Client: The target is the antibiotic biosynthesis monooxygenase from Acetobacteraceae bacterium.

Target sequence: MAAKAKVTQTSAQRAHKAENKGKDAPKSLYAVITALPGHEAEVSKLLDGMAKNVRAEKGCVRYEIYTLASDPKVFHVEESYKNDKAFQAHVSQEYGKKFNEAIKPIVKDGAAEVVFLTNQK

Starting minibinder: QNVDLYTPEELLRIFKDELKKIKEDNPYYDEFEELVRDLEVSIMYGSTKSESLKLIIERLVELLEIIRSQ

Consultant: All structures and binding effects here are computational predictions, not experimental measurements.

Client: The first mutant carries D17E and R68K, in binder helices 1 and 3, where neither residue has steady target contact. Would it be preferred over the starting design?

Consultant: No, neither is predicted to bind better, so the start remains the current lead. Both replacements keep their charge and stay off the interface.

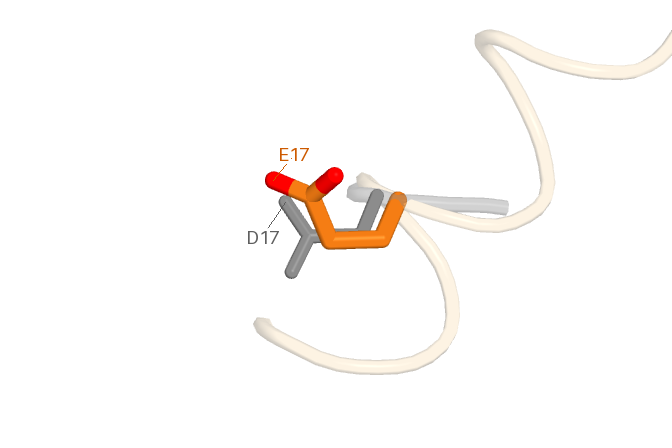
D17E, with no target residue nearby; close-ups show old side chains in gray, new ones in orange and target residues in blue. Only one of the repeated predictions is pictured each time, with dashes for its possible hydrogen bonds; a bond that most other predictions lack is treated as absent in the text.

Client: In helix 2, Arg37 forms a salt bridge with target Asp84, Val41 nestles against target Phe87, Val91 and Phe116, and Met44 meets Val91 too. Ile56, in helix 3, touches target Phe116. Do R37V, V41K, M44L and I56V tighten binding?

Consultant: No, predicted binding is far weaker, with no reliable placement of the binder. Losing the salt bridge while pushing a charge into a hydrophobic patch could explain it.

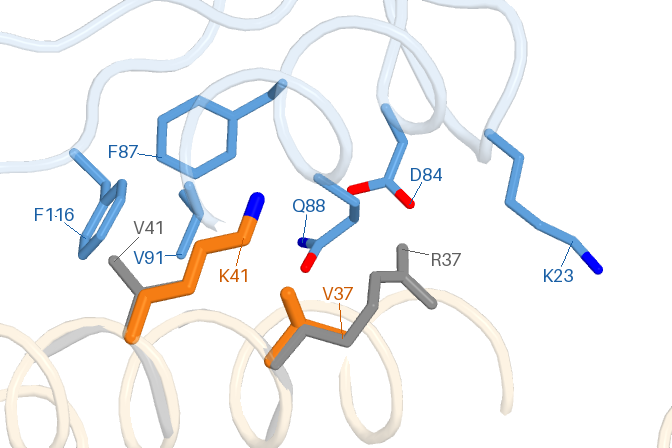
V41K and R37V overlaid on the lead's pose, near target Asp84, Phe87, Val91 and Phe116.

Client: Binder Glu33 grazes target Lys23, and Glu34 pairs with target Lys27. In the binder's loop, Ser47 hydrogen-bonds to the target backbone at Ala112 and Val114, and Ser50 rests on target Glu113. Would E33A, E34Q, S47N and S50V leave binding unaffected?

Consultant: No, modelled binding drops sharply, and the docking becomes uncertain. Glutamine cannot form the salt bridge, and asparagine may fit poorly where serine's hydroxyl sits, but neither change is isolated.

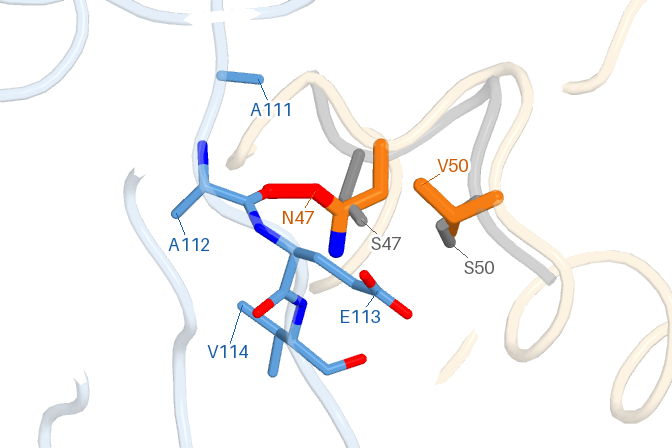
S47N and S50V beside target Ala112, Glu113 and Val114.

Client: E33D shortens the binder residue grazing target Lys23, and V41A trims the one on the hydrophobic patch. Is affinity expected to increase?

Consultant: No, little change is expected. Asp33 still grazes that lysine, and Ala41 keeps target Phe87 and Phe116 but loses Val91. New packing of binder Tyr45 against target Phe87, and Ser47 against target Val114, may compensate.

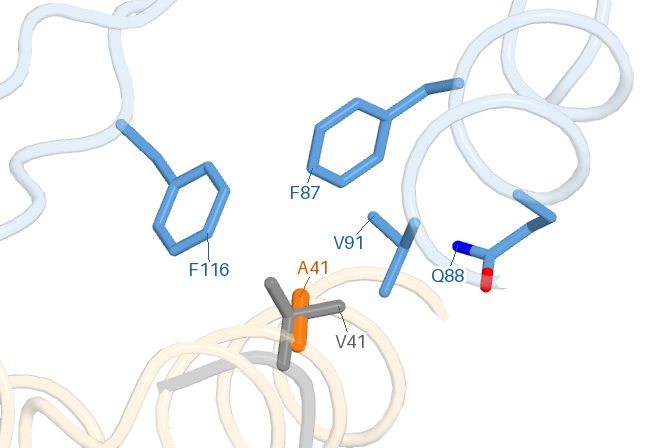
V41A facing target Phe87, Val91 and Phe116.

Client: What affinity change is expected from E33Q with E51F? Binder Glu33 only brushes target Lys23, as Glu51 in helix 3 does target Glu113.

Consultant: None to speak of. Neither replacement holds a steady contact, and the binder shifts. Its Tyr28 and Glu31 reach target His16, but Tyr45 loses its hydrogen bond to target His90, and Glu34 nears the like-charged target Asp84. Gains and losses may cancel.

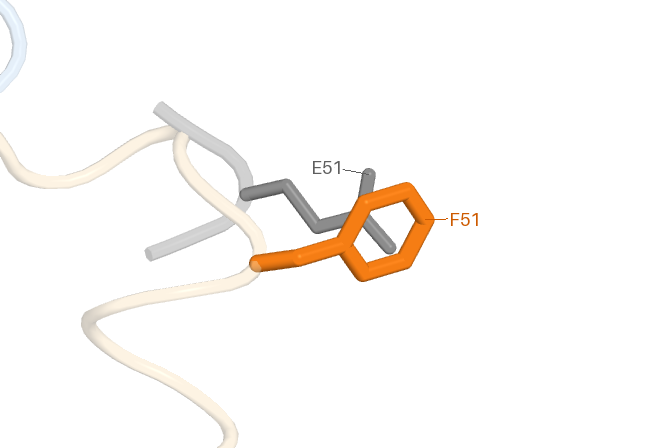
E51F, with no target residue close enough to draw.

Client: Binder Glu34 and Asp38 both pair with target Lys27, and Asp38 also touches target Phe116. Tyr45 meets target His90 and Val114, while Ser47 holds the target backbone. Would a mutant with E34S, D38L, Y45W and S47F be preferred?

Consultant: No, the current lead is predicted to bind far better. The mutant finds no convincing binding arrangement, plausibly because it gives up both the charge pairing and the hydroxyls that help position it.

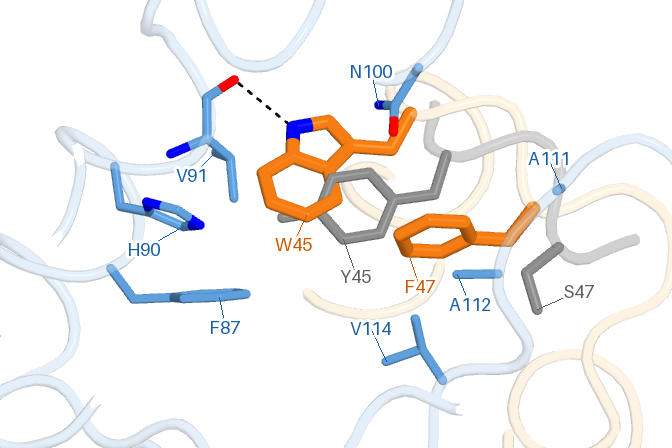
Y45W and S47F near target His90, Ala112 and Val114.

Client: Ser52, in helix 3, hydrogen-bonds to the backbone of target Val114, as Ser47 does. Do R37N, D38F, S47L and S52F, replacing those serines and the salt-bridging Arg37 and Asp38, give tighter binding?

Consultant: No, computed binding is much weaker, and no dependable complex emerges. Leucine and phenylalanine side chains cannot make those hydrogen bonds, and the lost salt bridges probably add to the cost.

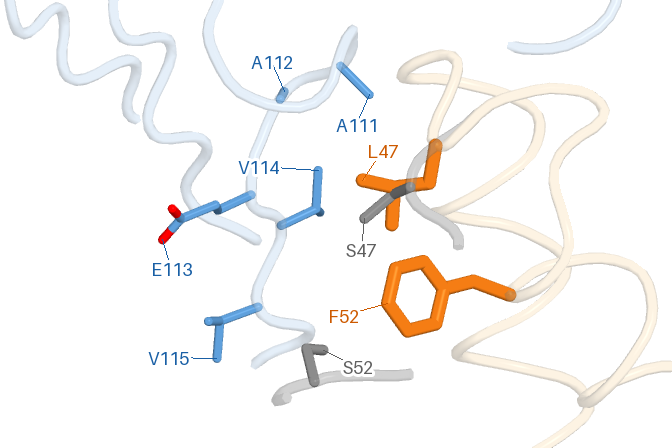
S47L and S52F along target Ala112, Val114 and Val115.

Client: V41I enlarges the binder valine on the hydrophobic patch, and E58K reverses a helix 3 charge with no steady target contact. Is binding unaffected?

Consultant: No, it is predicted to drop. Ile41 touches the same target residues as valine, and Lys58 stays off the interface, so the contacts don't explain the loss.

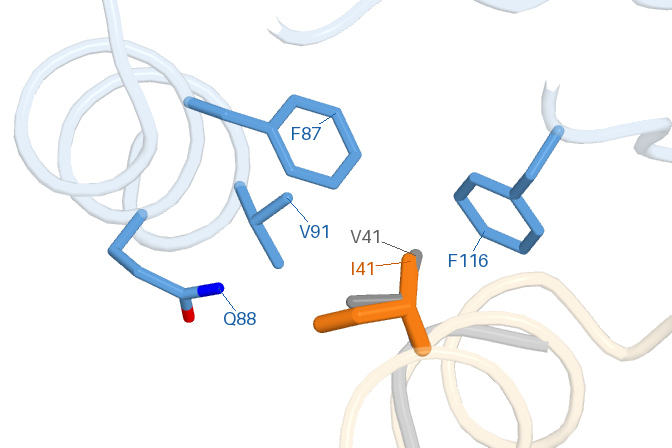
V41I against target Phe87, Val91 and Phe116.

Client: Are Y45S and S47H expected to raise affinity? They replace the tyrosine at target His90 and Val114, and the loop serine bonded to the target backbone.

Consultant: No, a decrease is expected. Ser45 makes only glancing contacts, while His47 lies against target Ala111, Ala112 and Glu113 without the backbone hydrogen bonds. That packing apparently cannot make up for what is lost.

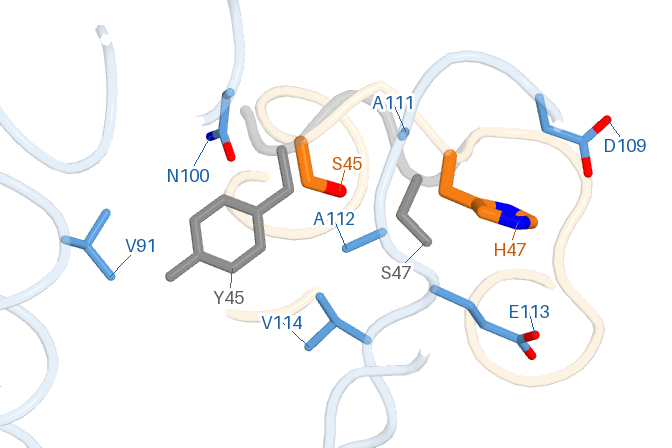
S47H and Y45S near target Ala111, Ala112, Glu113 and Val114.

Client: What should happen to affinity with R37A and D38G, which remove the binder side chains paired with target Asp84 and Lys27?

Consultant: A large predicted decrease, with no trustworthy docking. This points to the importance of these neighbouring polar contacts, although glycine may also loosen helix 2.

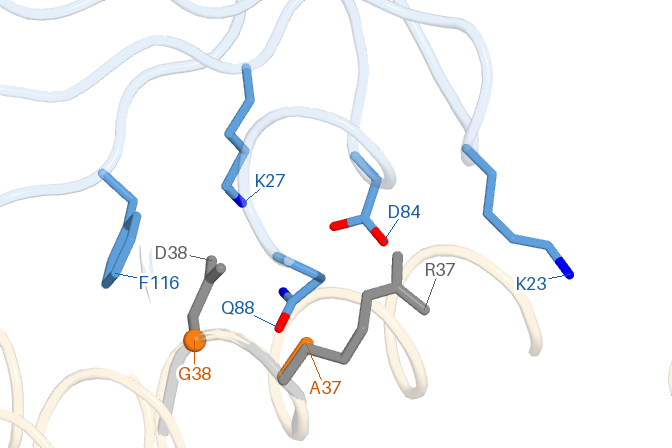
R37A and D38G overlaid on the lead's pose, near target Lys27, Asp84 and Phe116.

Client: V41W and S52Y put aromatics in place of the valine on the hydrophobic patch and the serine bonded to target Val114. Would this mutant be preferred?

Consultant: No, predicted binding is about equal. Trp41 spreads across target Lys27, Asp84, Phe87 and Phe116 and hydrogen-bonds to Gln88. Tyr52 covers target Val115 and Phe116, bonding to the latter's backbone. Losses may offset this, including Ser47's bond to target Ala112.

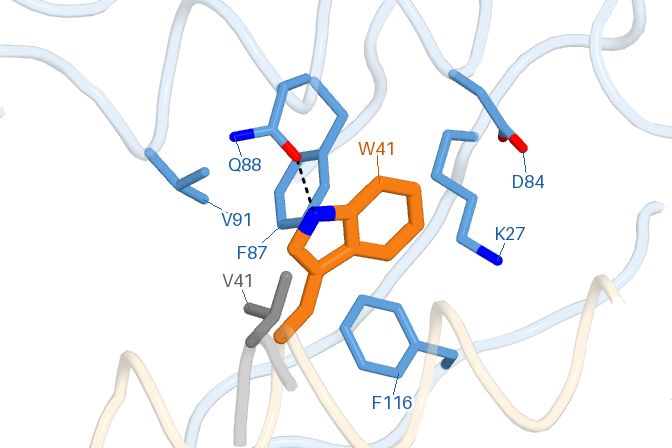
V41W among target Lys27, Asp84, Phe87, Gln88 and Phe116.

Client: Does V41F, on that same patch, bind more tightly when combined with E51H, at the residue skimming target Glu113?

Consultant: No, modelled binding is weaker. Phe41 keeps valine's partners and adds target Lys27 and Gln88, while His51 still skims target Glu113. The contacts offer no clear reason, and bulk alone is unconvincing, since the tryptophan mutant holds level.

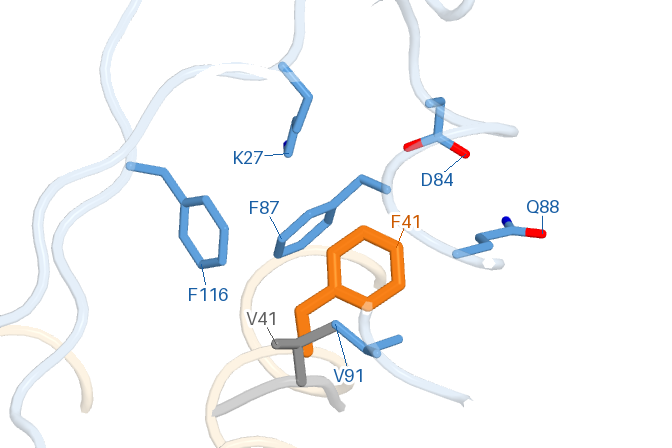
V41F among target Lys27, Phe87, Gln88, Val91 and Phe116.

Client: Would E33D with Y45M leave binding unaffected? Binder Glu33 brushes target Lys23, and Tyr45 hydrogen-bonds to target His90 while leaning on Val114.

Consultant: No, predicted binding rises, and this mutant becomes the current lead. Asp33 remains peripheral, and Met45 keeps target Val114 without the hydrogen bond. Flexible, nonpolar methionine may suit that spot better. E33D brings no gain alongside V41A, which hints at Y45M, but neither appears alone.

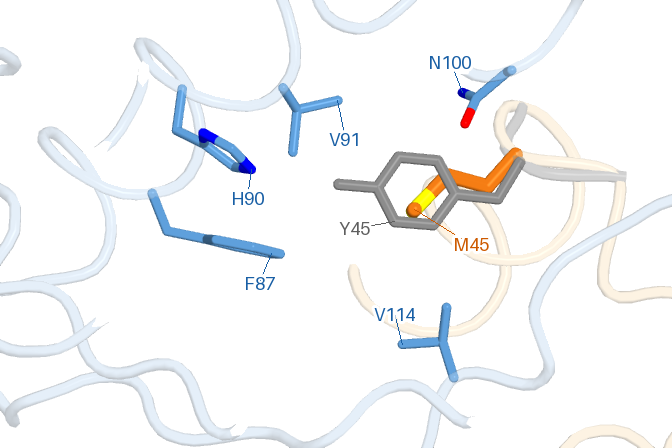
Y45M near target Phe87, His90 and Val114.

Client: Are K23P, D38N, S52A and L53F expected to increase affinity over this lead? The binder's own Lys23, in a loop, and Leu53, in helix 3, lack steady target contacts. Asp38 meets target Lys27 and Phe116, and Ser52 bonds to target Val114 and touches Val115.

Consultant: Yes, an increase is expected, and all four changes join the current lead. Asn38 trades the salt bridge for a hydrogen bond to target Lys27 and keeps Phe116. Ala52 loses the backbone bond but keeps target Val115. So neither that charge nor that hydroxyl seems essential, though the contacts don't reveal the source of the gain.

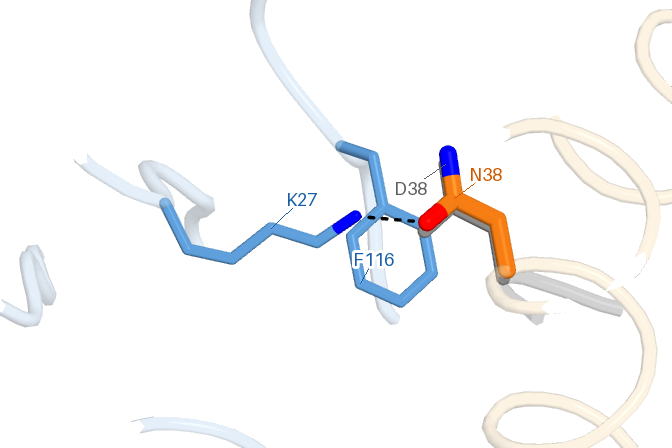
D38N beside target Lys27 and Phe116.

Client: What is expected from D33E, R37N, N38L and G46F? Binder Asp33 grazes target Lys23, Arg37 lies against that lysine and pairs with target Asp84, Asn38 bonds to target Lys27, and loop residue Gly46 brushes target Ala111.

Consultant: A large decrease in predicted affinity. The binder shifts, Glu33 and Asn37 hold no steady contact, and Leu38 keeps only target Phe116. Phe46 reaches target Ala112 and Val114, but Val41 loses target Phe116 and Met44 loses target Val91. The new contacts probably cannot replace the polar anchors.

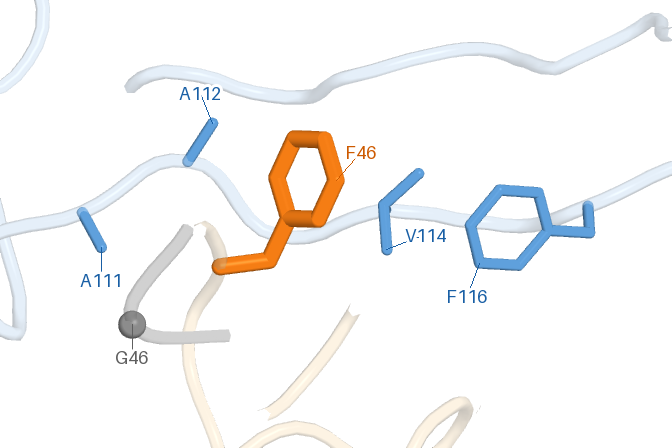
G46F near target Ala111, Ala112 and Val114.

Client: Would D33R, E34V, R37L and M44R be preferred? In order, the old residues graze target Lys23, pair with target Lys27 and Asp84, and rest on target Val91.

Consultant: No, the current lead is predicted to bind much better. In a shifted complex, Arg33 takes over the salt bridge to target Asp84, Val34 hardly reaches target Lys27, Leu37 meets target Gln88, and Arg44 keeps target Val91. A relocated salt bridge seems insufficient to rescue this combination.

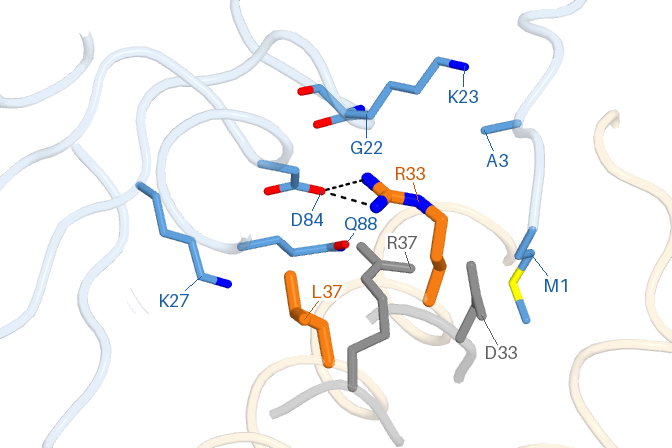
R37L and D33R near target Gly22, Lys23, Asp84 and Gln88.

Client: Do D30A and S69A tighten binding? The old residues, in helices 2 and 3, have no lasting target contact.

Consultant: No, computed binding is essentially unchanged, so the lead stays. Neither alanine engages the target, which probably explains it.

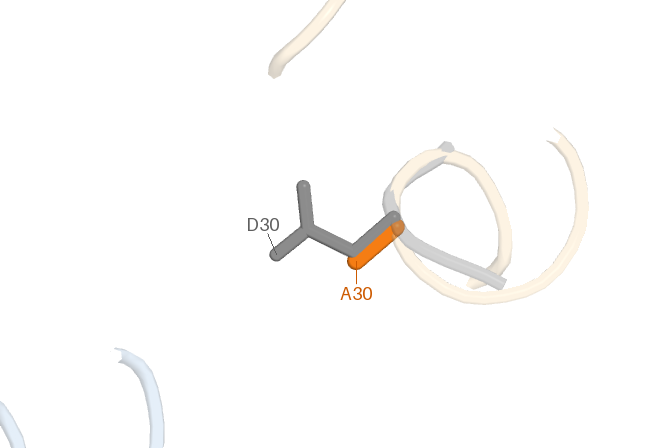
D30A, with no target residue within drawing range.

Client: Would E24K and K54R leave binding unaffected? Binder Glu24, in a loop, and Lys54, in helix 3, also lack steady target contacts.

Consultant: Yes, essentially unaffected in the predictions, and neither is kept. Both replacements remain off the interface, where even a charge reversal appears to be tolerated.

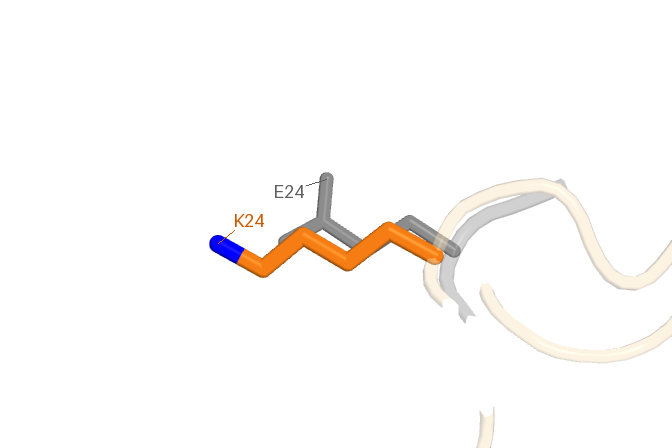
E24K, with no target residue near enough to show.

Client: Which design is best overall?

Consultant: The one carrying K23P, E33D, D38N, Y45M, S52A and L53F. It is predicted to bind far better than the start, with a confidently modelled interface.

Final sequence: QNVDLYTPEELLRIFKDELKKIPEDNPYYDEFDELVRNLEVSIMMGSTKSEAFKLIIERLVELLEIIRSQ

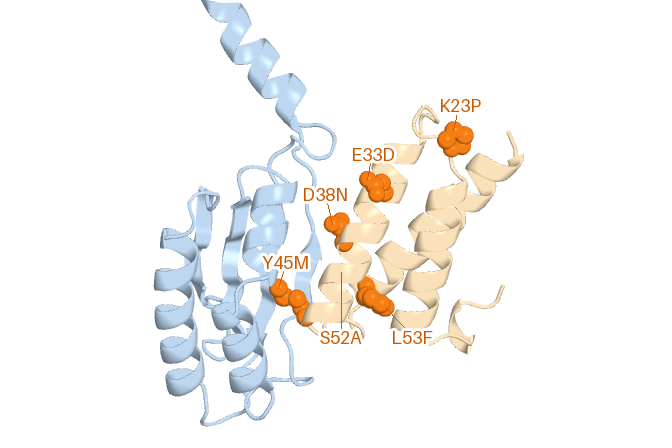
The final complex, with the target pale blue, the binder pale orange and side chains that differ from the start as orange spheres.

Client: What does this target want from a binder?

Consultant: The predictions favor polar anchors around a hydrophobic centre. On helix 2, Arg37 pairs with target Asp84, while Glu34 and a short polar residue at 38, asparagine or aspartate, engage target Lys27. In the loop, Ser47's small hydroxyl holds the target backbone at Ala112 and Val114. Every mutant replacing Glu34, Arg37 or Ser47 fares worse, though always with other changes present.

For packing, they favor Val41 on target Phe87, Val91 and Phe116, Met44 on target Val91, and Met45 on target Val114. Binder Lys49, Ser50 and Ala52 extend the interface to target Asp109, Glu113 and Val115. Position 41 tolerates alanine or tryptophan in the combinations seen, but extra bulk brings no predicted gain. The predictions argue against lysine at 41, bulky residues at 47, glycine or large hydrophobic residues at 38, and trading the polar anchors for more hydrophobic contact.